Biochemist: The target is the bacterial sulfurtransferase TusA. Its sequence: MKIDQTIDIEKEHRSMKIDQTIDCIGVFCPMPIIKTKLALDVMKSGEVLEILADDAGFEKDLPAWCSSSGEKFIEIKKEGSTIKGYVMKK

The binder is a nanobody, numbered sequentially along its chain. It starts as: QLQLVESGGGLVQAGGSLRLSCTASGSTLNMGWFRQGPGKEREFVASIFVPSGTTRYADSVKGRFTISRDNAKNTLYLQMNSLKSEDTAVYYCAATRADDMDSLYPHWGKGTRVTVSS

Predicted complex (target, then binder):
């Protein structure tokens, strides 16, 4: 029996629990990062934050900020003009 | 608490160059330059996000101005080339710290005056 690649992708996406989502659409640098920090400050270790942004710089800013602040960067997904960032509270 | 001290302003002929500096008294997340010309509203010039080094420019200065930062000296620069009379303004350094709340640029310097003569 062949395993469908679409099913595997959906199963993997559903296995990642999103604990909080914040909307930074229309918000310019540095505010998406500041809002990310504020959201993480009230989250528990191991929880996952999803950030929605459309500032083009966010794709580079988020992983750089995570590296300098010690938060765990997971990934960036791009869907049209929307940039989705994923960070785990350390 | 955060202090921003600009320098490097002055009188320069059109087509000339000038380099502005801004020293911050503490760590910053984001830094930028704004300017206010005679009879005009304050306008964005350029910014840099400190962790990534990502820069942004107003359309009116792209290709002529370069923003940069010396991390060791905590100093922001604006290299202004091919200056025009419309670049005449007071230039302000502005910054955001990581612990600032919902404010885009809460910290400002006193400004440094640039006059471009023809």
């Amino acid at each position: 029996m062949k395993i469908d690649q679409t099913i595997d992708i959906e199963k993997e996406h559903r296995s990642m629990k999103i604990d909080q989502t914040i909307d930074c659409i229309g918000v310019f640098c540095p505010m998406p990062i500041i809002k990310t920090k504020l959201a993480l400050d009230v989250m528990k270790s191991g929880e996952v934050l999803e950030i929605l942004a459309d500032d083009a710089g966010f794709e580079k800013d988020l992983p750089a900020w995570c590296s300098s602040s010690g938060e765990k960067f997971i990934e960036i997904k791009k869907e049209g003009s929307t940039i989705k960032g994923y960070v785990m509270k350390k | 608490q955060l202090q921003l001290v600009e320098s490097g302003g002055g009188l320069v002929q059109a087509g000339g160059s000038l380099r502005l500096s801004c020293t911050a008294s503490g760590s910053t997340l984001n830094m930028g330059w704004f300017r206010q010309g005679p009879g005009k509203e304050r306008e964005f010039v350029a910014s840099i996000f400190v962790p990534s080094g990502t820069t942004r420019y107003a359309d009116s200065v792209k290709g002529r101005f370069t923003i940069s930062r010396d991390n060791a000296k905590n100093t922001l620069y604006l290299q202004m080339n091919s200056l025009k009379s419309e670049d005449t303004a007071v230039y302000y350094c502005a910054a955001t710290r990581a612990d600032d709340m919902d404010s885009l640029y809460p910290h400002w310097g006193k400004g440094t005056r640039v006059t471009v003569s023809s």

What is the site like?

Structural biologist: It spans helices and adjoining loops, mixing hydrophobic and charged side chains. All structures and outcomes here are predictions from modeled complexes, not measurements.

Biochemist: Take N to R at position 30 with P to L at position 51. Binder N30 touches target P30, and binder P51 touches target A64 and W65. Does this undermine the starting design?

Structural biologist: Yes, severely, in the prediction. No reliable pose emerges. The larger side chains may crowd the interface, but neither is singled out.

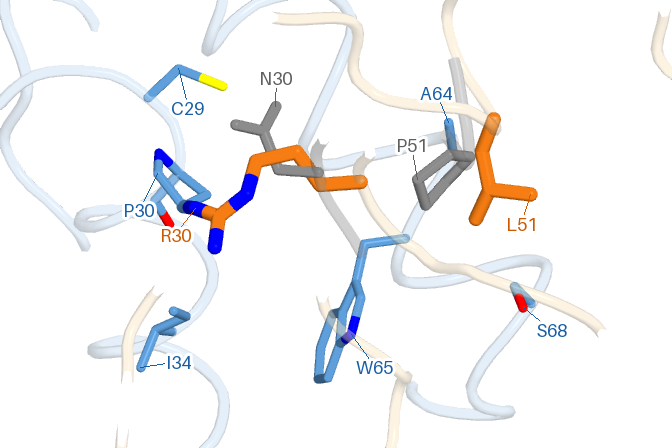
N to R at position 30 and P to L at position 51 (old gray, new orange) near target P30, A64 and W65 (blue). Throughout, dashed lines are the polar contacts of just the one model drawn; a bond that most other predictions lack is treated as absent in the text.

Biochemist: Label N to L at position 30 alone, beside target P30: beneficial, detrimental or neutral?

Structural biologist: Predicted detrimental. Leucine still touches that proline, so the contacts don't explain the drop.

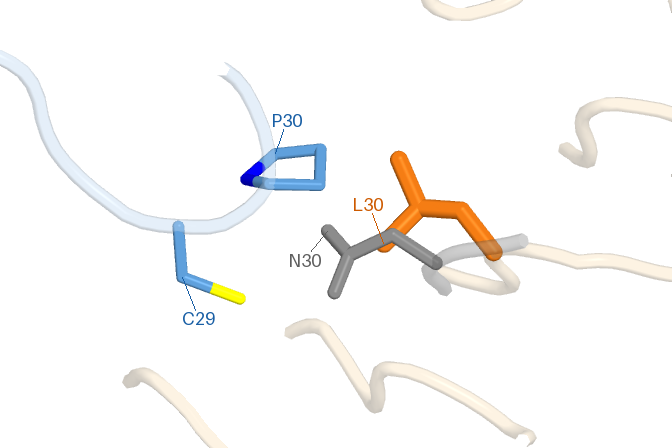
N to L at position 30, near target C29 and P30.

Biochemist: Binder F49 rests against target C29, P30, I33, D61 and W65, while binder S52 hydrogen-bonds to that aspartate. How would you categorise F to V at position 49 with S to G at position 52?

Structural biologist: Strongly affinity-reducing, as modeled, with no convincing pose. Both packing and a hydrogen bond are probably sacrificed.

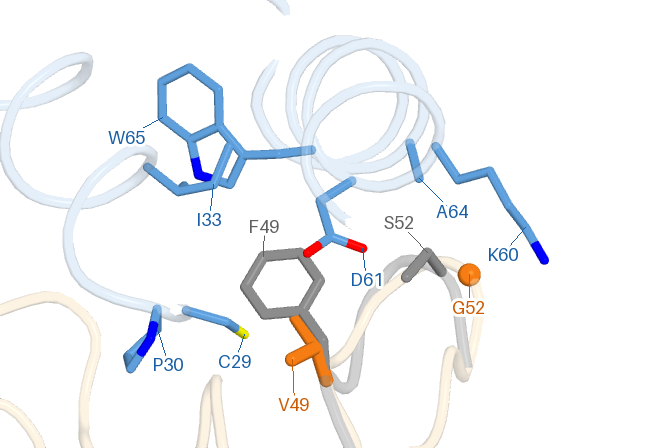
F to V at position 49 and S to G at position 52, overlaid on the starting pose near target I33, D61 and W65.

Biochemist: What happens to binding with only F to V at position 49, in that same patch?

Structural biologist: It is predicted to deteriorate sharply, again without a dependable pose. This mutation suffices, probably because valine cannot fill the ring's space.

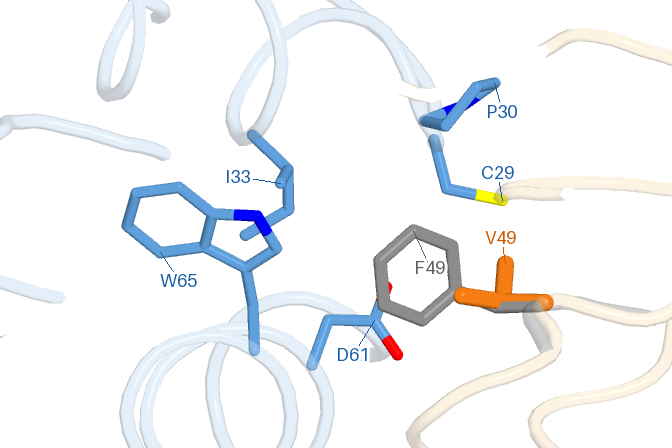
F to V at position 49, near target P30, I33 and W65.

Biochemist: Binder L29 touches target I34. Should L to I at position 29, with F to W at position 49 in its patch, keep, gain or lose binding?

Structural biologist: Expect a large loss. The binder's placement becomes uncertain. Tryptophan may be oversized, though isoleucine could contribute.

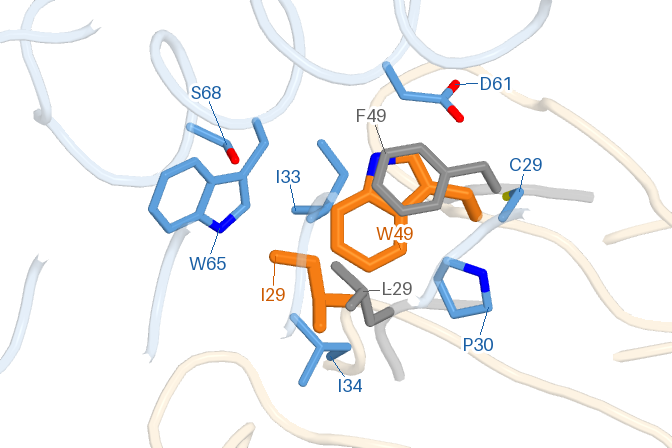
L to I at position 29 and F to W at position 49, near target I33, I34 and W65.

Biochemist: Binder S52 bonds to target D61, while binder R97 has no consistent partner. Does S to H at position 52 with R to V at position 97 make a better binder?

Structural biologist: No, a far worse one is predicted, with no trustworthy pose. Histidine may not fit where serine does, or losing arginine may disturb the binder's loop.

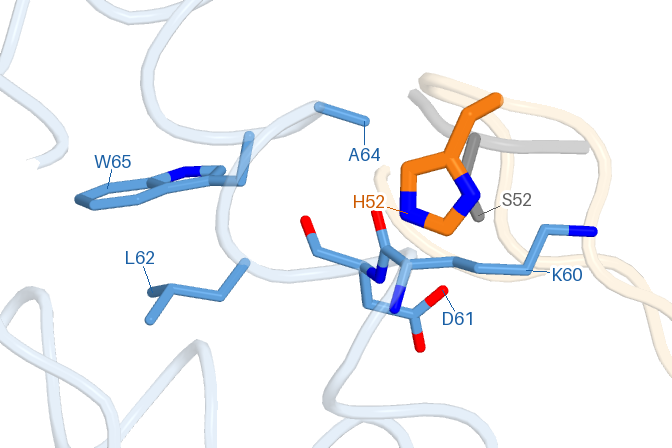
S to H at position 52, overlaid on the starting pose near target K60, D61 and A64.

Biochemist: Does N to A at position 30, against target P30, undermine what already works?

Structural biologist: No, it is predicted to build on it, and this mutant becomes the parent sequence. Alanine keeps the proline contact, while binder R56 gains contact with target C29 and a salt bridge to target D61. Since leucine fares worse, smallness probably helps the binder settle.

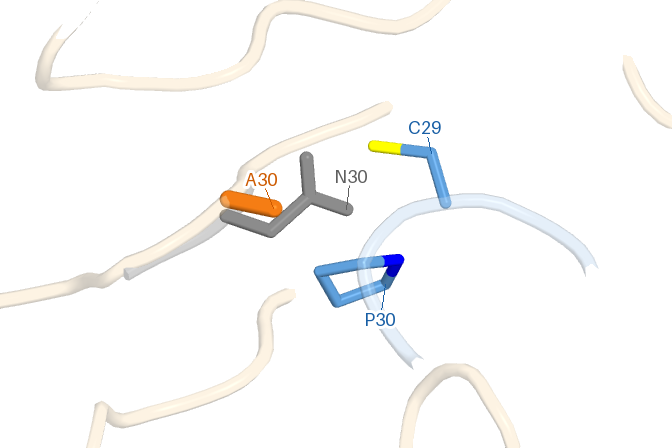
N to A at position 30, near target C29 and P30.

Biochemist: Binder A30 touches target P30, and binder S103 grazes target M31. Which label fits A to N at position 30 with S to G at position 103?

Structural biologist: Detrimental, by prediction. Asparagine retains the proline contact, glycine brushes target I34, and binder S52 reaches target K60. Undoing the helpful alanine is the likely cause, though glycine may contribute.

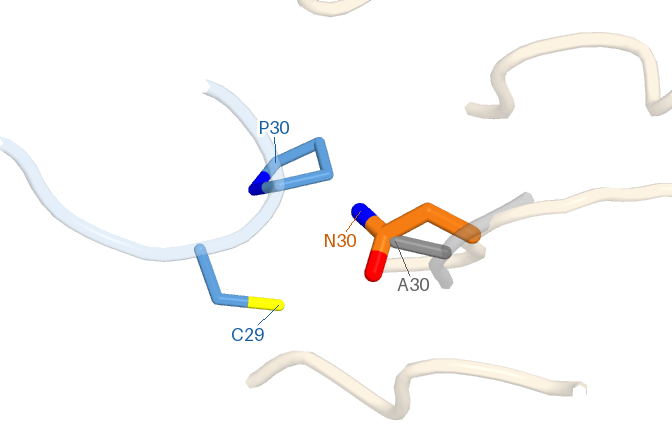
A to N at position 30, near target C29 and P30.

Biochemist: Binder T54 hydrogen-bonds to target D61, and binder L104 lies against target M31. Categorise T to S at position 54 with L to A at position 104.

Structural biologist: Affinity-enhancing in the model, so both join the parent sequence. Both contacts survive, and binder S52 now meets target K60. Trimming may ease the fit, but neither mutation earns separate credit.

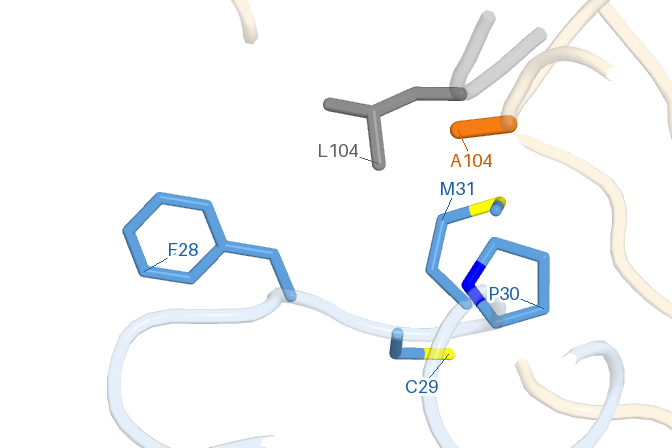
L to A at position 104, near target F28 and M31.

Biochemist: Binder T96 touches target P30. What happens with T to E at position 96?

Structural biologist: Computed binding deteriorates. Glutamate keeps that contact and adds target I34, but holding a charge against nonpolar side chains probably costs more than the packing returns.

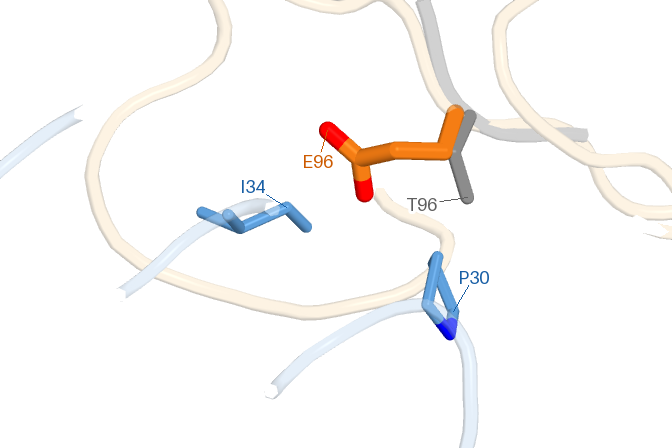
T to E at position 96, near target P30 and I34.

Biochemist: Binder F49 occupies its patch, and binder Y105 touches target P30. Would F to Y at position 49 with Y to V at position 105 keep, gain or lose binding?

Structural biologist: A heavy loss is expected. The new tyrosine misses target W65, and valine has no stable partner. Binder R56 gains target G57, but binder P51 and M101 leave target A64 and L38, respectively. A poorly accommodated hydroxyl or the missing ring at 105 could be responsible.

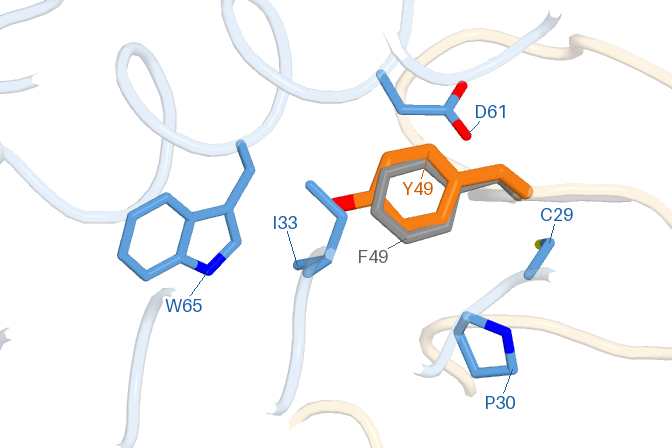
F to Y at position 49, near target I33, D61 and W65.

Biochemist: Binder P51 touches target A64. Binder R56 touches target C29 and forms salt bridges with target D55 and D61. Does P to Y at position 51 with R to L at position 56 improve the binder?

Structural biologist: No, it is modeled as much worse. Tyrosine covers target A64, W65 and S68, leucine meets target F28, and binder F49 loses target P30. The added packing probably cannot replace the salt bridges.

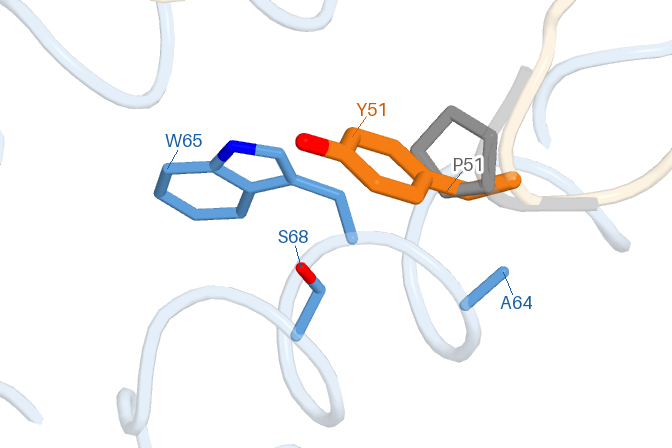
P to Y at position 51, near target A64, W65 and S68.

Biochemist: Binder S52 touches target K60 and bonds to target D61, while binder D100 grazes target I34. Does S to T at position 52 with D to I at position 100 undermine the parent sequence?

Structural biologist: Yes, greatly, in the model. Threonine preserves serine's contacts and isoleucine makes no lasting ones. Binder F49 loses target P30 and W65, and binder P51 loses target A64. Either mutation might nudge those neighbors away.

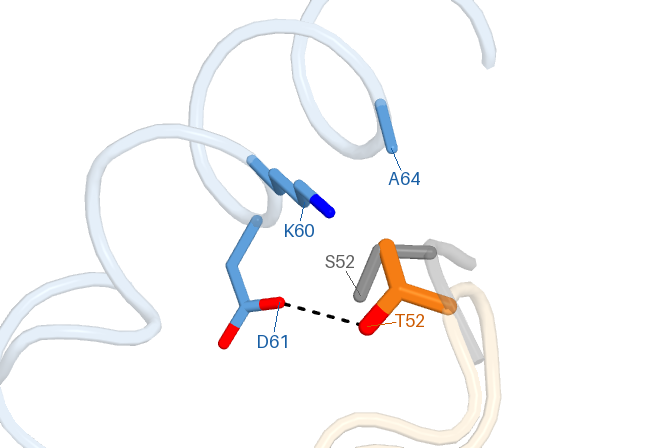
S to T at position 52, near target K60, D61 and A64.

Biochemist: Choose a label for S to D at position 52 with R to F at position 56, where both old residues engage target D61.

Structural biologist: Highly detrimental, as predicted. The binder docks differently, its new aspartate pairing with target K35 and its phenylalanine meeting target L38, A39 and V42. Charge repulsion and the lost arginine plausibly disfavor the original pose.

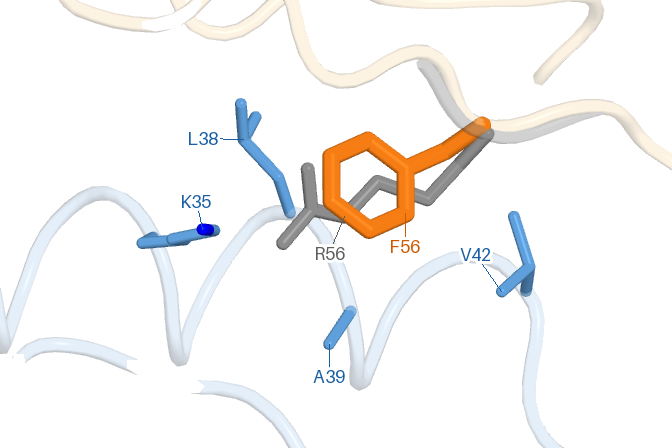
R to F at position 56, with the parent overlaid on the mutant's pose, near target L38, A39 and V42.

Biochemist: Binder A98 skims target K37, and binder A104 touches target M31. Categorise A to D at position 98 with A to F at position 104.

Structural biologist: Predicted affinity-enhancing, and both enter the parent sequence. Phenylalanine spans target F28 and M31, while aspartate only brushes target I34 and K37. Binder L29 and T96 gain target I34, and binder R56 gains target G57. Aromatic packing may help, as may a negative charge near lysine, but their effects aren't separated.

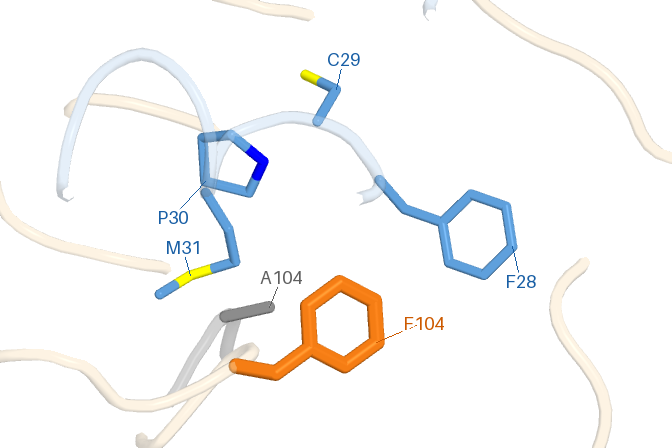
A to F at position 104, near target F28 and M31.

Biochemist: Binder F49 fills its patch, and binder R56 contacts target C29, G57, D55 and D61. What happens with F to L at position 49 and R to G at position 56?

Structural biologist: Predicted binding falls steeply, and the pose shifts. Leucine misses target C29 and W65, and glycine forms no salt bridges. New contacts, including a hydrogen bond from binder S47 to the backbone of target C29, apparently cannot compensate.

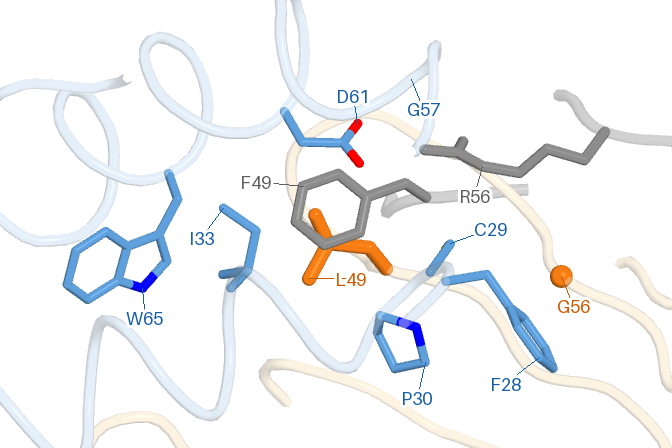
F to L at position 49 and R to G at position 56, near target C29, D61 and W65.

Biochemist: With those same arginine contacts at stake, should R to Y at position 56 alone keep, gain or lose binding?

Structural biologist: It is expected to lose a great deal. Tyrosine still touches target C29 and G57 and hydrogen-bonds to target D61, but the salt bridges vanish. That suggests the positive charge itself matters.

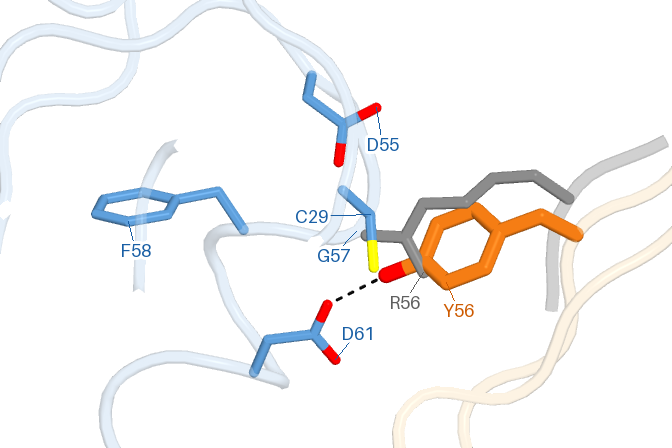
R to Y at position 56, near target C29, D55 and D61.

Biochemist: Binder D102 pairs with target K35, as binder R56 does with the target aspartates. Does D to Y at position 102 with R to Y at position 56 make a better binder?

Structural biologist: No, a far worse one, by prediction. Binder Y56 touches target C29, D55 and G57 and bonds to target D61, but binder Y102 finds no steady partner. Lost charge pairing probably hurts, though the mutation at 56 is damaging enough alone.

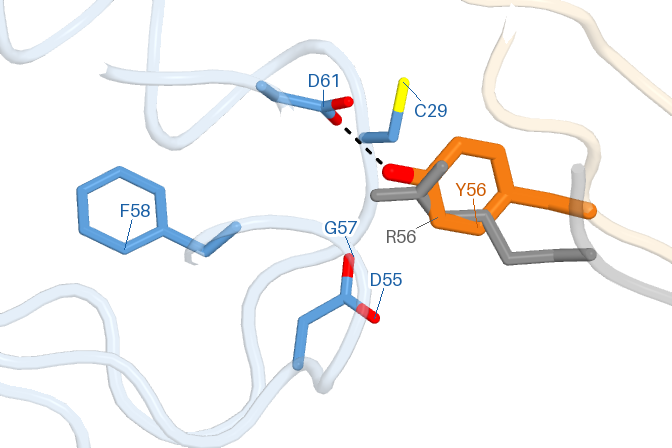
R to Y at position 56, near target D55, G57 and D61.

Biochemist: Which design comes out best?

Structural biologist: The mutant carrying A30, S54, D98 and F104, predicted to be far better than the start, with a confidently modeled interface: QLQLVESGGGLVQAGGSLRLSCTASGSTLAMGWFRQGPGKEREFVASIFVPSGSTRYADSVKGRFTISRDNAKNTLYLQMNSLKSEDTAVYYCAATRDDDMDSFYPHWGKGTRVTVSS

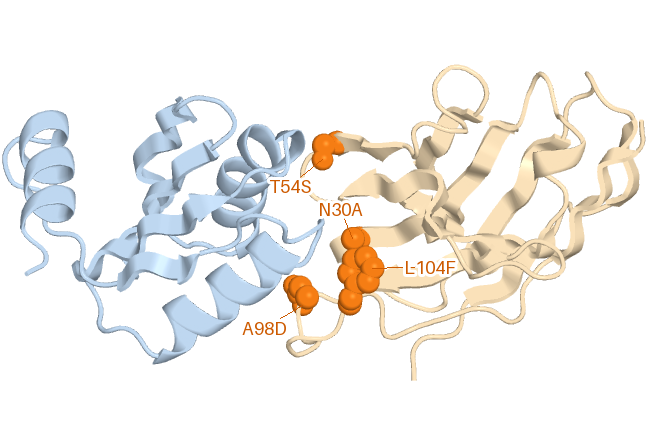
The final complex, target pale blue and binder pale orange, with side chains that differ from the start as orange spheres.

Biochemist: So what does this target want from a binder?

Structural biologist: The predictions favor phenylalanine at binder position 49, against target P30, I33 and W65, and arginine at 56, pairing with target D55 and D61. They prefer a small alanine at 30, and threonine over glutamate at 96.

With less certainty, because the mutations come in pairs, they favor serines at 52 and 54 bonding to target D61, proline at 51, and phenylalanine at 104 over target F28 and M31, together with aspartate at 98.

They disfavor shrinking the ring at binder position 49, removing the charge at 56, enlarging 30, or pressing an acidic side chain against target P30 and I34.